# Side-chain substitutions in a nanobody modelled against a LUD domain

The target was a LUD domain-containing protein from Geminicoccaceae: MKQDDTSRETILRRIREQIGRSPDEDARARERVHAHLASLEPNIVPARGQGDDEHRQRVFTERAQSVQAEVQRVRSWGDIPPAVSAWLRLHNLPQKLVMAPDARLGEAGWNSQPLLRVRSGAAEDEDVNGLTIAESGVAETGTLCLASAPERPTLLAWLPENSIIALPSSRIVPAYEDALRLYSEEHESPPRSINFITGPSRTGDIGQKLELGAHGPRRLLILIIDEA

The starting binder was a nanobody (VHH): EVQLVESGGGLVQPGGSLRLSCAASGGTSRHNMMGWFRQAPGKEREFVAAIFLGSGVAAYADSVKGRFTISADNSKNTAYLQMNSLKPEDTAVYYCAKLSAGGQLDWGQGTLVTVSS

Predicted starting complex, target first:
């Protein structure tokens, strides 16, 4: 089936409409859409970048749990080691962990968990439990935004079957665009990689074939840190 | 202001492919970032993919990873979305977006993609 002429005419019409549309008409249209959405959905975050922090955190938690992530809150970075050890025991997982070489994790007090074997560095194929820190969290979908940094190798969230992601509660934003904007405002250059993770992934894959550049962890624990 | 013109939408059967284009003119932005969002009837707008034009670094929503590829031609200030293995659930109006100076995200008018037999 050939749709080139129809598609071309549609494209050309949209270009002409785009060029001829005044900025005032676009602004009014956007305002009407925003007002309509605000009037119809009482649980919608009232404005991008605004809203009660506790509300955003609750929405994030509910959304993340709805897509099979486990969510725990901890008071401080120092509460991460016991939370990790307990979670691994709960799931009968090895007491071994590869974590990001980020000072916030390194200074959390891992000696309090003497049976837990902790290594800092990039994930390797044999690592089954990984720990890193998210750049931000997206409340509307329960999604983690992971931007690469020297201190946070990208594959830590991705390669291990069991992924633990620390997320400061202050880094939870309403929408994907807010996460991207926040990164752009705080960093002078793009990251080497940026990834979004929404819940754990399952094996068994897409249909008949394994086009799996998009594998996520099989288990996901999100540790929201209140005092970070 | 930034002007964004999407193209490439249309009707396709399940399993088919489409390539969307978005040409941007005017405006400036940090990191020179463009992206695609989509909105199905009766649903909220959702993120699809974004790309930093200069570096080519891309991010994807989980629902499209492995099927969609975002790319860019920085010299033309243009982003592309190659959509493969399309499903009825991909039916939506696809909006191009660009991060403008001051942090505002500017939007195109949208191009309709319909995946149906």
């Amino acid at each position: 089936m050939k749709q080139d002429d129809t598609s071309r005419e549609t494209i050309l019409r949209r270009i002409r409409e785009q060029i001829g549309r005044s900025p005032d008409e676009d602004a009014r249209a956007r305002e009407r859409v925003h007002a309509h959405l605000a009037s119809l959905e009482p649980n919608i975050v009232p404005a991008r970048g605004q809203g009660d922090d506790e509300h955003r955190q609750r929405v994030f938690t509910e959304r993340a749990q709805s897509v099979q992530a486990e969510v725990q809150r901890v008071r401080s970075w120092g509460d991460i080691p016991p939370a990790v050890s307990a979670w691994l025991r709960l799931h009968n997982l090895p007491q071994k962990l590869v974590m990001a070489p980020d000072a916030r994790l390194g200074e959390a007090g891992w000696n309090s968990q003497p049976l837990l074997r902790v290594r800092s560095g990039a994930a390797e194929d044999e690592d089954v439990n990984g720990l890193t820190i998210a750049e931000s969290g997206v409340a509307e979908t329960g999604t983690l935004c992971l931007a690469s940094a020297p201190e946070r190798p990208t594959l830590l969230a991705w390669l291990p079957e069991n992924s633990i992601i620390a997320l400061p509660s202050s880094r939870i934003v309403p929408a994907y665009e807010d996460a991207l904007r926040l990164y752009s405002e705080e960093h002078e250059s793009p990251p080497r990689s940026i990834n979004f993770i929404t819940g754990p992934s399952r094996t068994g894959d897409i249909g008949q074939k394994l086009e799996l550049g998009a594998h996520g962890p099989r288990r996901l624990l999100i540790l929201i840190i209140d005092e970070a | 202001e930034v002007q964004l013109v999407e193209s490439g939408g249309g009707l396709v059967q399940p399993g088919g492919s489409l390539r969307l284009s978005c040409a941007a003119s005017g405006g400036t932005s940090r990191h020179n970032m463009m992206g695609w969002f989509r909105q199905a009837p009766g649903k909220e707008r959702e993120f699809v993919a974004a790309i930093f034009l200069g570096s080519g670094v891309a991010a994807y929503a989980d629902s499209v990873k492995g099927r969609f590829t975002i790319s860019a031609d920085n010299s033309k200030n243009t982003a592309y979305l190659q959509m493969n293995s399309l499903k009825p659930e991909d039916t939506a109006v696809y909006y191009c977006a660009k991060l403008s100076a001051g942090g505002q995200l500017d939007w195109g008018q949208g191009t309709l993609v319909t995946v149906s037999s």

The site centred on a target helix running through Tyr176 to Ser184, the loop from His187 to Ser193, and the strand beyond it. Initially, the binder's CDR3 lay against the helix, CDR1 and CDR2 met the loop, and CDR2 and the framework covered the strand. Residues are numbered sequentially along each chain, without an antibody numbering scheme.

All structures and effects on binding were computed rather than measured. Each round altered the template, meaning the best design up to that point, and was compared with it.

## CDR3 and the target helix

With tyrosine in place of Leu105, in CDR3, predicted binding rose sharply. Leucine had only packed against the target's Glu177. In a shifted pose, tyrosine kept that contact, hydrogen-bonded to the Glu177 backbone and lay against Arg181. A ring with a polar tip plausibly suited these long, charged side chains. Tyr105 entered the template.

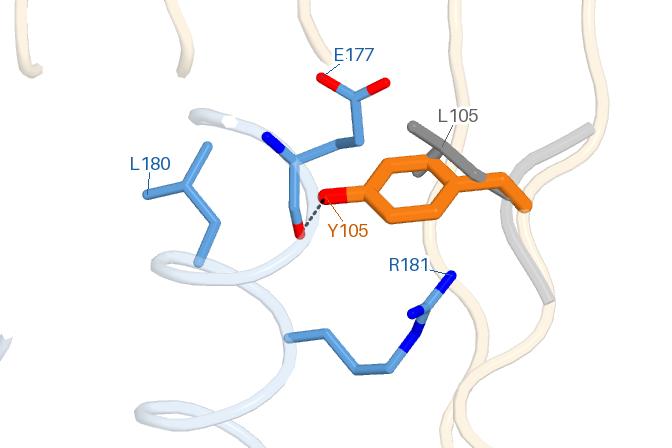
Tyrosine in place of Leu105 beside Glu177, Leu180 and Arg181, with the old side chain gray, the new one orange and target residues blue. Only one of the repeated predictions is pictured each time, with dashes for its possible hydrogen bonds; the text goes by what most predictions agree on, which may be fewer bonds.

With isoleucine in place of Tyr105, the modelled complex seemed far more loosely bound. Isoleucine still touched the target's Glu177 and Arg181, and the pose moved to bring the binder's Leu99 against target Leu180, but the hydrogen bond disappeared. Hydrophobic packing alone apparently could not replace tyrosine, which was retained.

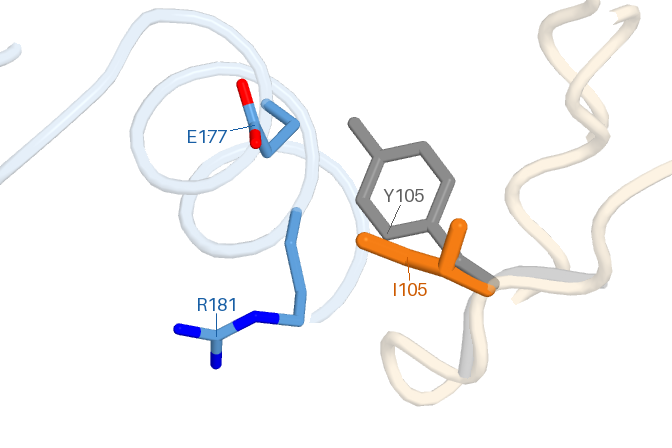
Isoleucine in place of Tyr105, near the target's Glu177 and Arg181.

## CDR2 and CDR3 across the helix and loop

Tryptophan in place of Phe52 and arginine in place of Tyr105, when introduced together, shifted predicted binding very unfavorably. No reliable pose emerged. Phe52, in CDR2, had rested on the target's Tyr183, Pro190 and Pro191. A larger ring may have fitted poorly there, or Arg105 may have been repelled by target Arg181. Neither substitution was kept.

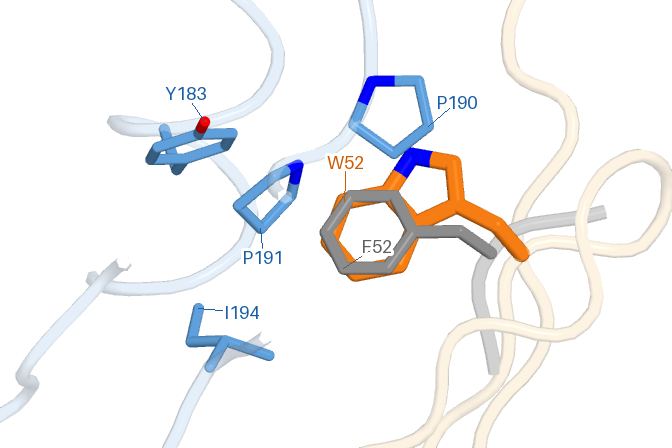
Tryptophan in place of Phe52, with the target's Tyr183, Pro190, Pro191 and Ile194.

Leucine in place of Ser55, with isoleucine in place of Leu99, left the nanobody a weaker predicted binder. In CDR2, Leu55 met the target's Pro190 just as serine had. In CDR3, Leu99 had packed against target Arg181, whereas Ile99 only grazed Arg181 and Ser184. The poorer packing may have mattered, and a new hydrogen bond from the binder's Asp62 to target Thr198 did not compensate. The template stood.

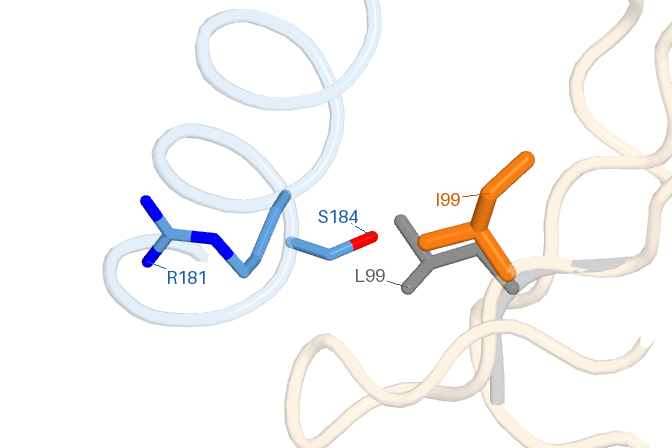
Isoleucine in place of Leu99, beside the target's Arg181 and Ser184.

With serine in place of Phe52 and isoleucine in place of Tyr105, predicted binding fell steeply. The variant could not be placed on the target with confidence and was dropped. Isoleucine had already been costly alone, and serine probably added to the damage by removing the ring that covered the target's prolines.

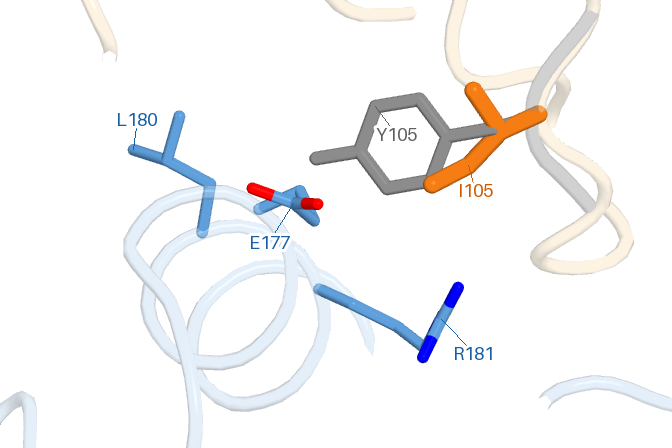
Isoleucine in place of Tyr105, with the target's Glu177, Leu180 and Arg181.

With valine in place of Phe52 and arginine in place of Gly103, the complex was predicted to be much more loosely bound. Its pose was uncertain. Valine offered less surface to the prolines, while the CDR3 glycine, whose backbone had hydrogen-bonded to target Arg181, gave way to a bulky residue of the same charge as that partner. Either could have been responsible, and both were discarded.

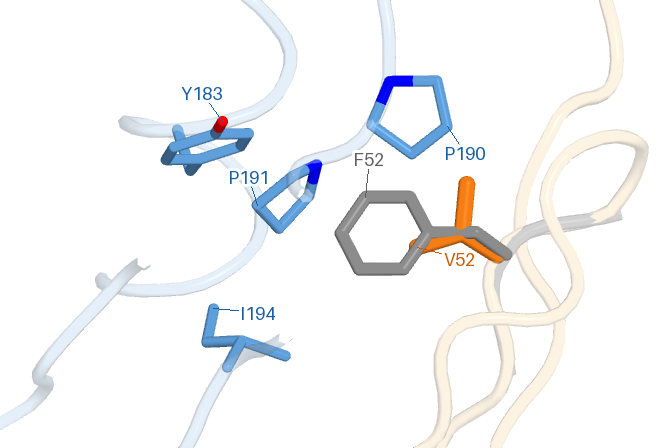
Valine in place of Phe52, with the target's Tyr183, Pro190, Pro191 and Ile194.

## CDR1 and CDR2 along the proline loop

Lysine in place of Arg30 and threonine in place of Val57, when added to the template, shifted predicted binding favorably. In CDR1, Arg30 had made no stable contact, whereas lysine hydrogen-bonded to the target backbone at Ser184 and His187 and packed against Glu188. In CDR2, Val57 had rested on target Arg192 and Ser193. The similarly shaped threonine lay against Pro191 and Ser193 and hydrogen-bonded to the Pro191 backbone.

As the pose adjusted, the binder's His31 gained contacts with target Ser184, His187 and Ser189, while Phe52 left Tyr183. The exposed backbone of this region seemed to reward hydrogen-bond donors, although the individual contributions were not separated. Both substitutions were carried forward.

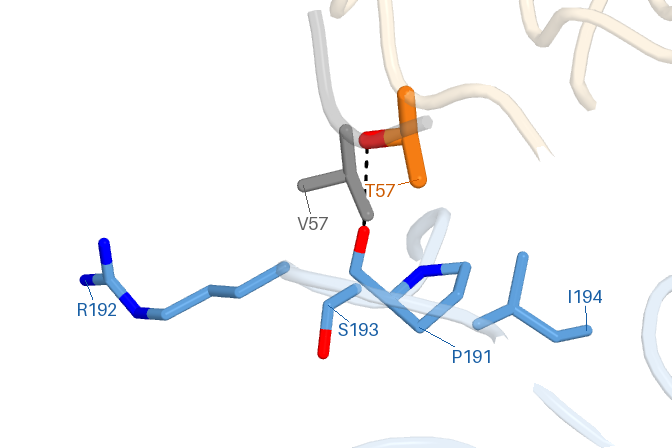
Threonine in place of Val57, alongside the target's Pro191, Arg192, Ser193 and Ile194.

Tryptophan in place of Phe52, with threonine in place of Ala58, made the nanobody a much weaker predicted binder. Tryptophan kept the proline contacts and also reached target Leu180 and Ile194, while CDR2 position 58 only brushed Ile194 in either form. However, the pose shifted, Lys30 lost its hydrogen bonds and the binder's His31 left Ser184. The larger ring may have gained its contacts by displacing CDR1. The pair was set aside.

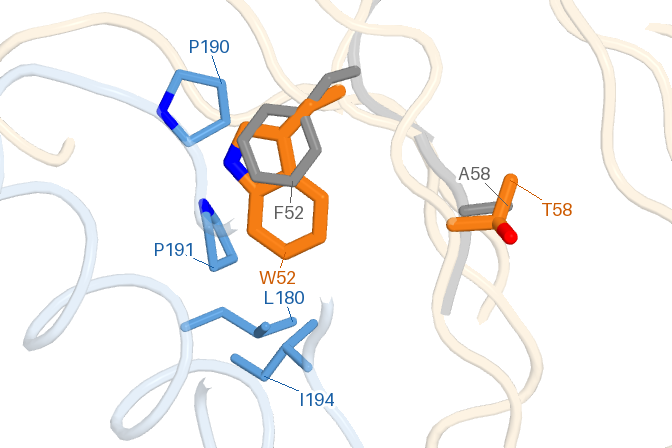
Tryptophan in place of Phe52 and threonine in place of Ala58, with the target's Leu180, Pro190, Pro191 and Ile194.

With proline in place of Ser55 and lysine in place of Thr57, predicted binding dropped markedly. No dependable pose was found. Proline may have distorted the CDR2 turn beside target Pro190, while lysine removed the short hydroxyl side chain that met Pro191 and brought positive charge near Arg192. The template was unchanged.

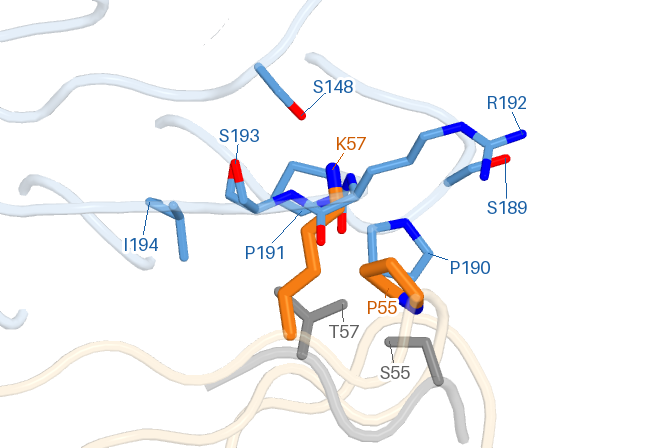
Proline in place of Ser55 and lysine in place of Thr57, with the target's Ser148 and Ser189 through Ile194.

## The junction of helix and loop

With methionine in place of Phe52 and leucine in place of Tyr105, the computed complex seemed far less tightly bound. It lacked a credible pose and was not kept. Leucine gave up the hydrogen bond to target Glu177, but the starting design had docked with it. This suggested that flexible methionine was also a poor stand-in for a flat ring on Pro190 and Pro191.

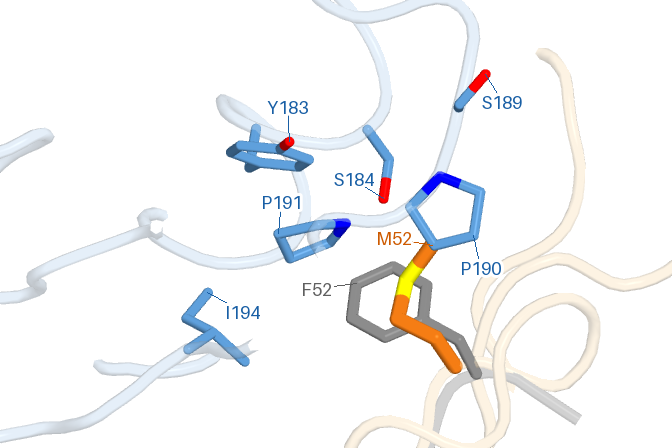
Methionine in place of Phe52, with the target's Tyr183, Ser184, Ser189, Pro190, Pro191 and Ile194.

Methionine in place of His31 and leucine in place of Met33, both in CDR1, moved predicted binding in a favorable direction. Histidine had packed against target Ser184 and Glu188 through Pro190, and hydrogen-bonded to the His187 backbone. In a shifted pose, methionine gave up that bond but extended the packing to Tyr183 and His187, perhaps because its flexible chain followed the bend from helix to loop. Leu33 met target Leu180 as its predecessor had. Both joined the template, with the credit undivided.

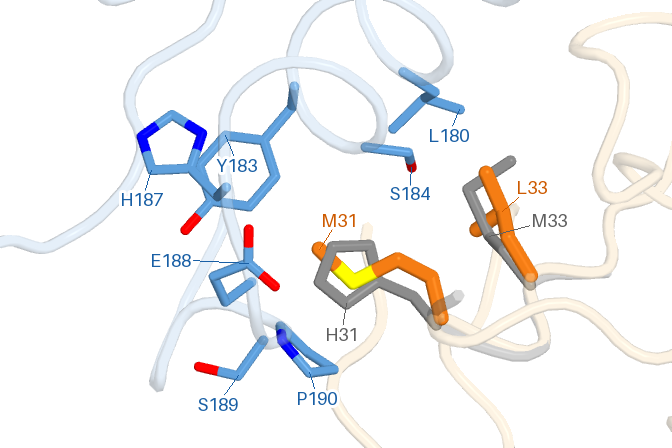
Methionine in place of His31 and leucine in place of Met33, with the target's Leu180, Tyr183, Ser184 and His187 through Pro190.

Arginine in place of both Leu99 and Tyr105 left a far weaker binder in the prediction. No convincing pose remained. Both original residues had packed against target Arg181, so the substitutions probably crowded like charges together, besides removing the tyrosine that hydrogen-bonded to Glu177. Neither was adopted.

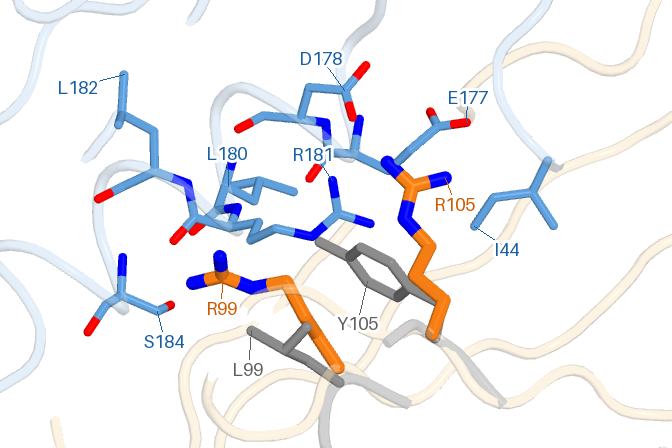
Arginine in place of Leu99 and Tyr105, with the target's Ile44, Glu177, Asp178, Leu180, Arg181, Leu182 and Ser184.

With tryptophan in place of both Met31 and Ala58, predicted binding declined greatly. Trp31 touched the same target residues as methionine, and Trp58 reached target Glu211, where alanine had only skimmed Ile194. The pose moved, but the contacts did not explain the loss. The template was retained.

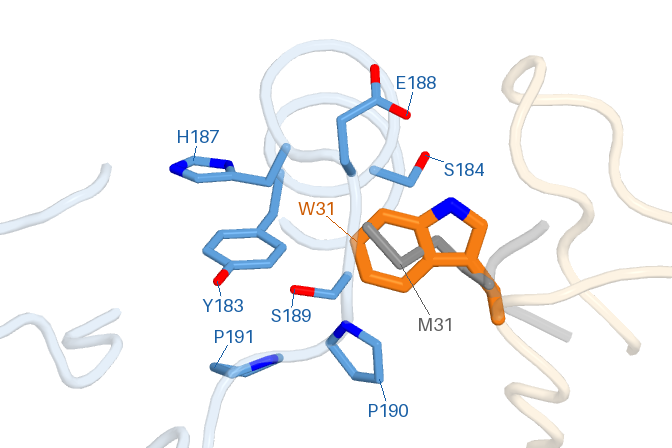
Tryptophan in place of Met31, among the target's Tyr183, Ser184 and His187 through Pro191.

With arginine in place of Lys30 and isoleucine in place of Phe52, the modelled complex seemed much looser. Its pose could not be established. Lys30 had by then formed a salt bridge with target Glu188 alongside its bond to the His187 backbone. Because earlier designs had docked with Arg30, losing the ring on Pro190 and Pro191 was the likelier cause. Both substitutions were dropped.

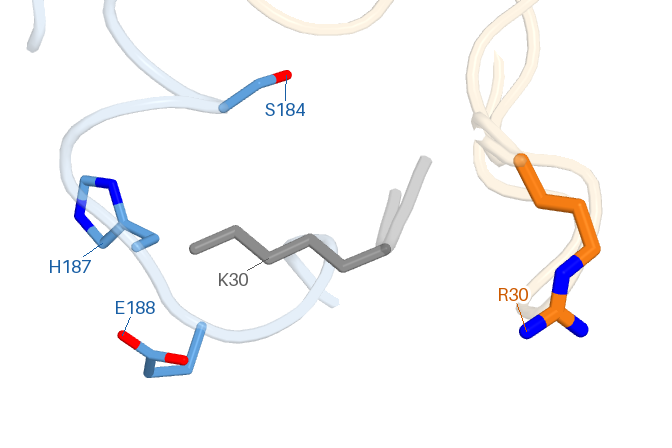
Arginine in place of Lys30, near the target's Ser184, His187 and Glu188.

## What the predictions favored

The best design carried Lys30, Met31, Leu33, Thr57 and Tyr105. It had a confidently modelled interface and was predicted to bind far better than the starting nanobody.

Its sequence was: EVQLVESGGGLVQPGGSLRLSCAASGGTSKMNLMGWFRQAPGKEREFVAAIFLGSGTAAYADSVKGRFTISADNSKNTAYLQMNSLKPEDTAVYYCAKLSAGGQYDWGQGTLVTVSS

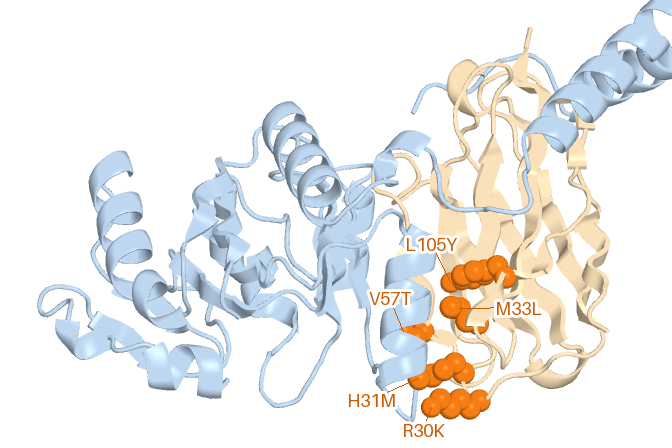
The whole final complex, with the target pale blue, the binder pale orange and side chains differing from the start as orange spheres.

On the target helix, the predictions favored tyrosine at binder position 105, packing against Glu177 and Arg181 while donating a hydrogen bond. This was the only gain traced to a single substitution. Leu99 and Gly103 also met Arg181, and Leu33 covered Leu180.

Along the target loop, they favored lysine at binder position 30 for His187 and Glu188, flexible methionine at 31, phenylalanine at 52 on the prolines, and a small donor such as threonine at 57. Every replacement of Phe52 fared badly, although none was tested alone.

Other modelled contacts came from positions that were never varied. The binder's Phe37 and Arg45 engaged target Glu177, Phe47 and Ala59 packed on Phe196, and Asp62 and Lys65 bonded to the backbone at Thr198 and Phe196. Its Gln39, Val93 and Tyr95 met target His36.

The predictions argued against purely aliphatic residues at binder position 105 and, less directly, against positive charges near target Arg181 or Arg192 and tryptophan at binder positions 31, 52 or 58. This target appeared to want closely fitted side chains and hydrogen bonds to its backbone more than added bulk.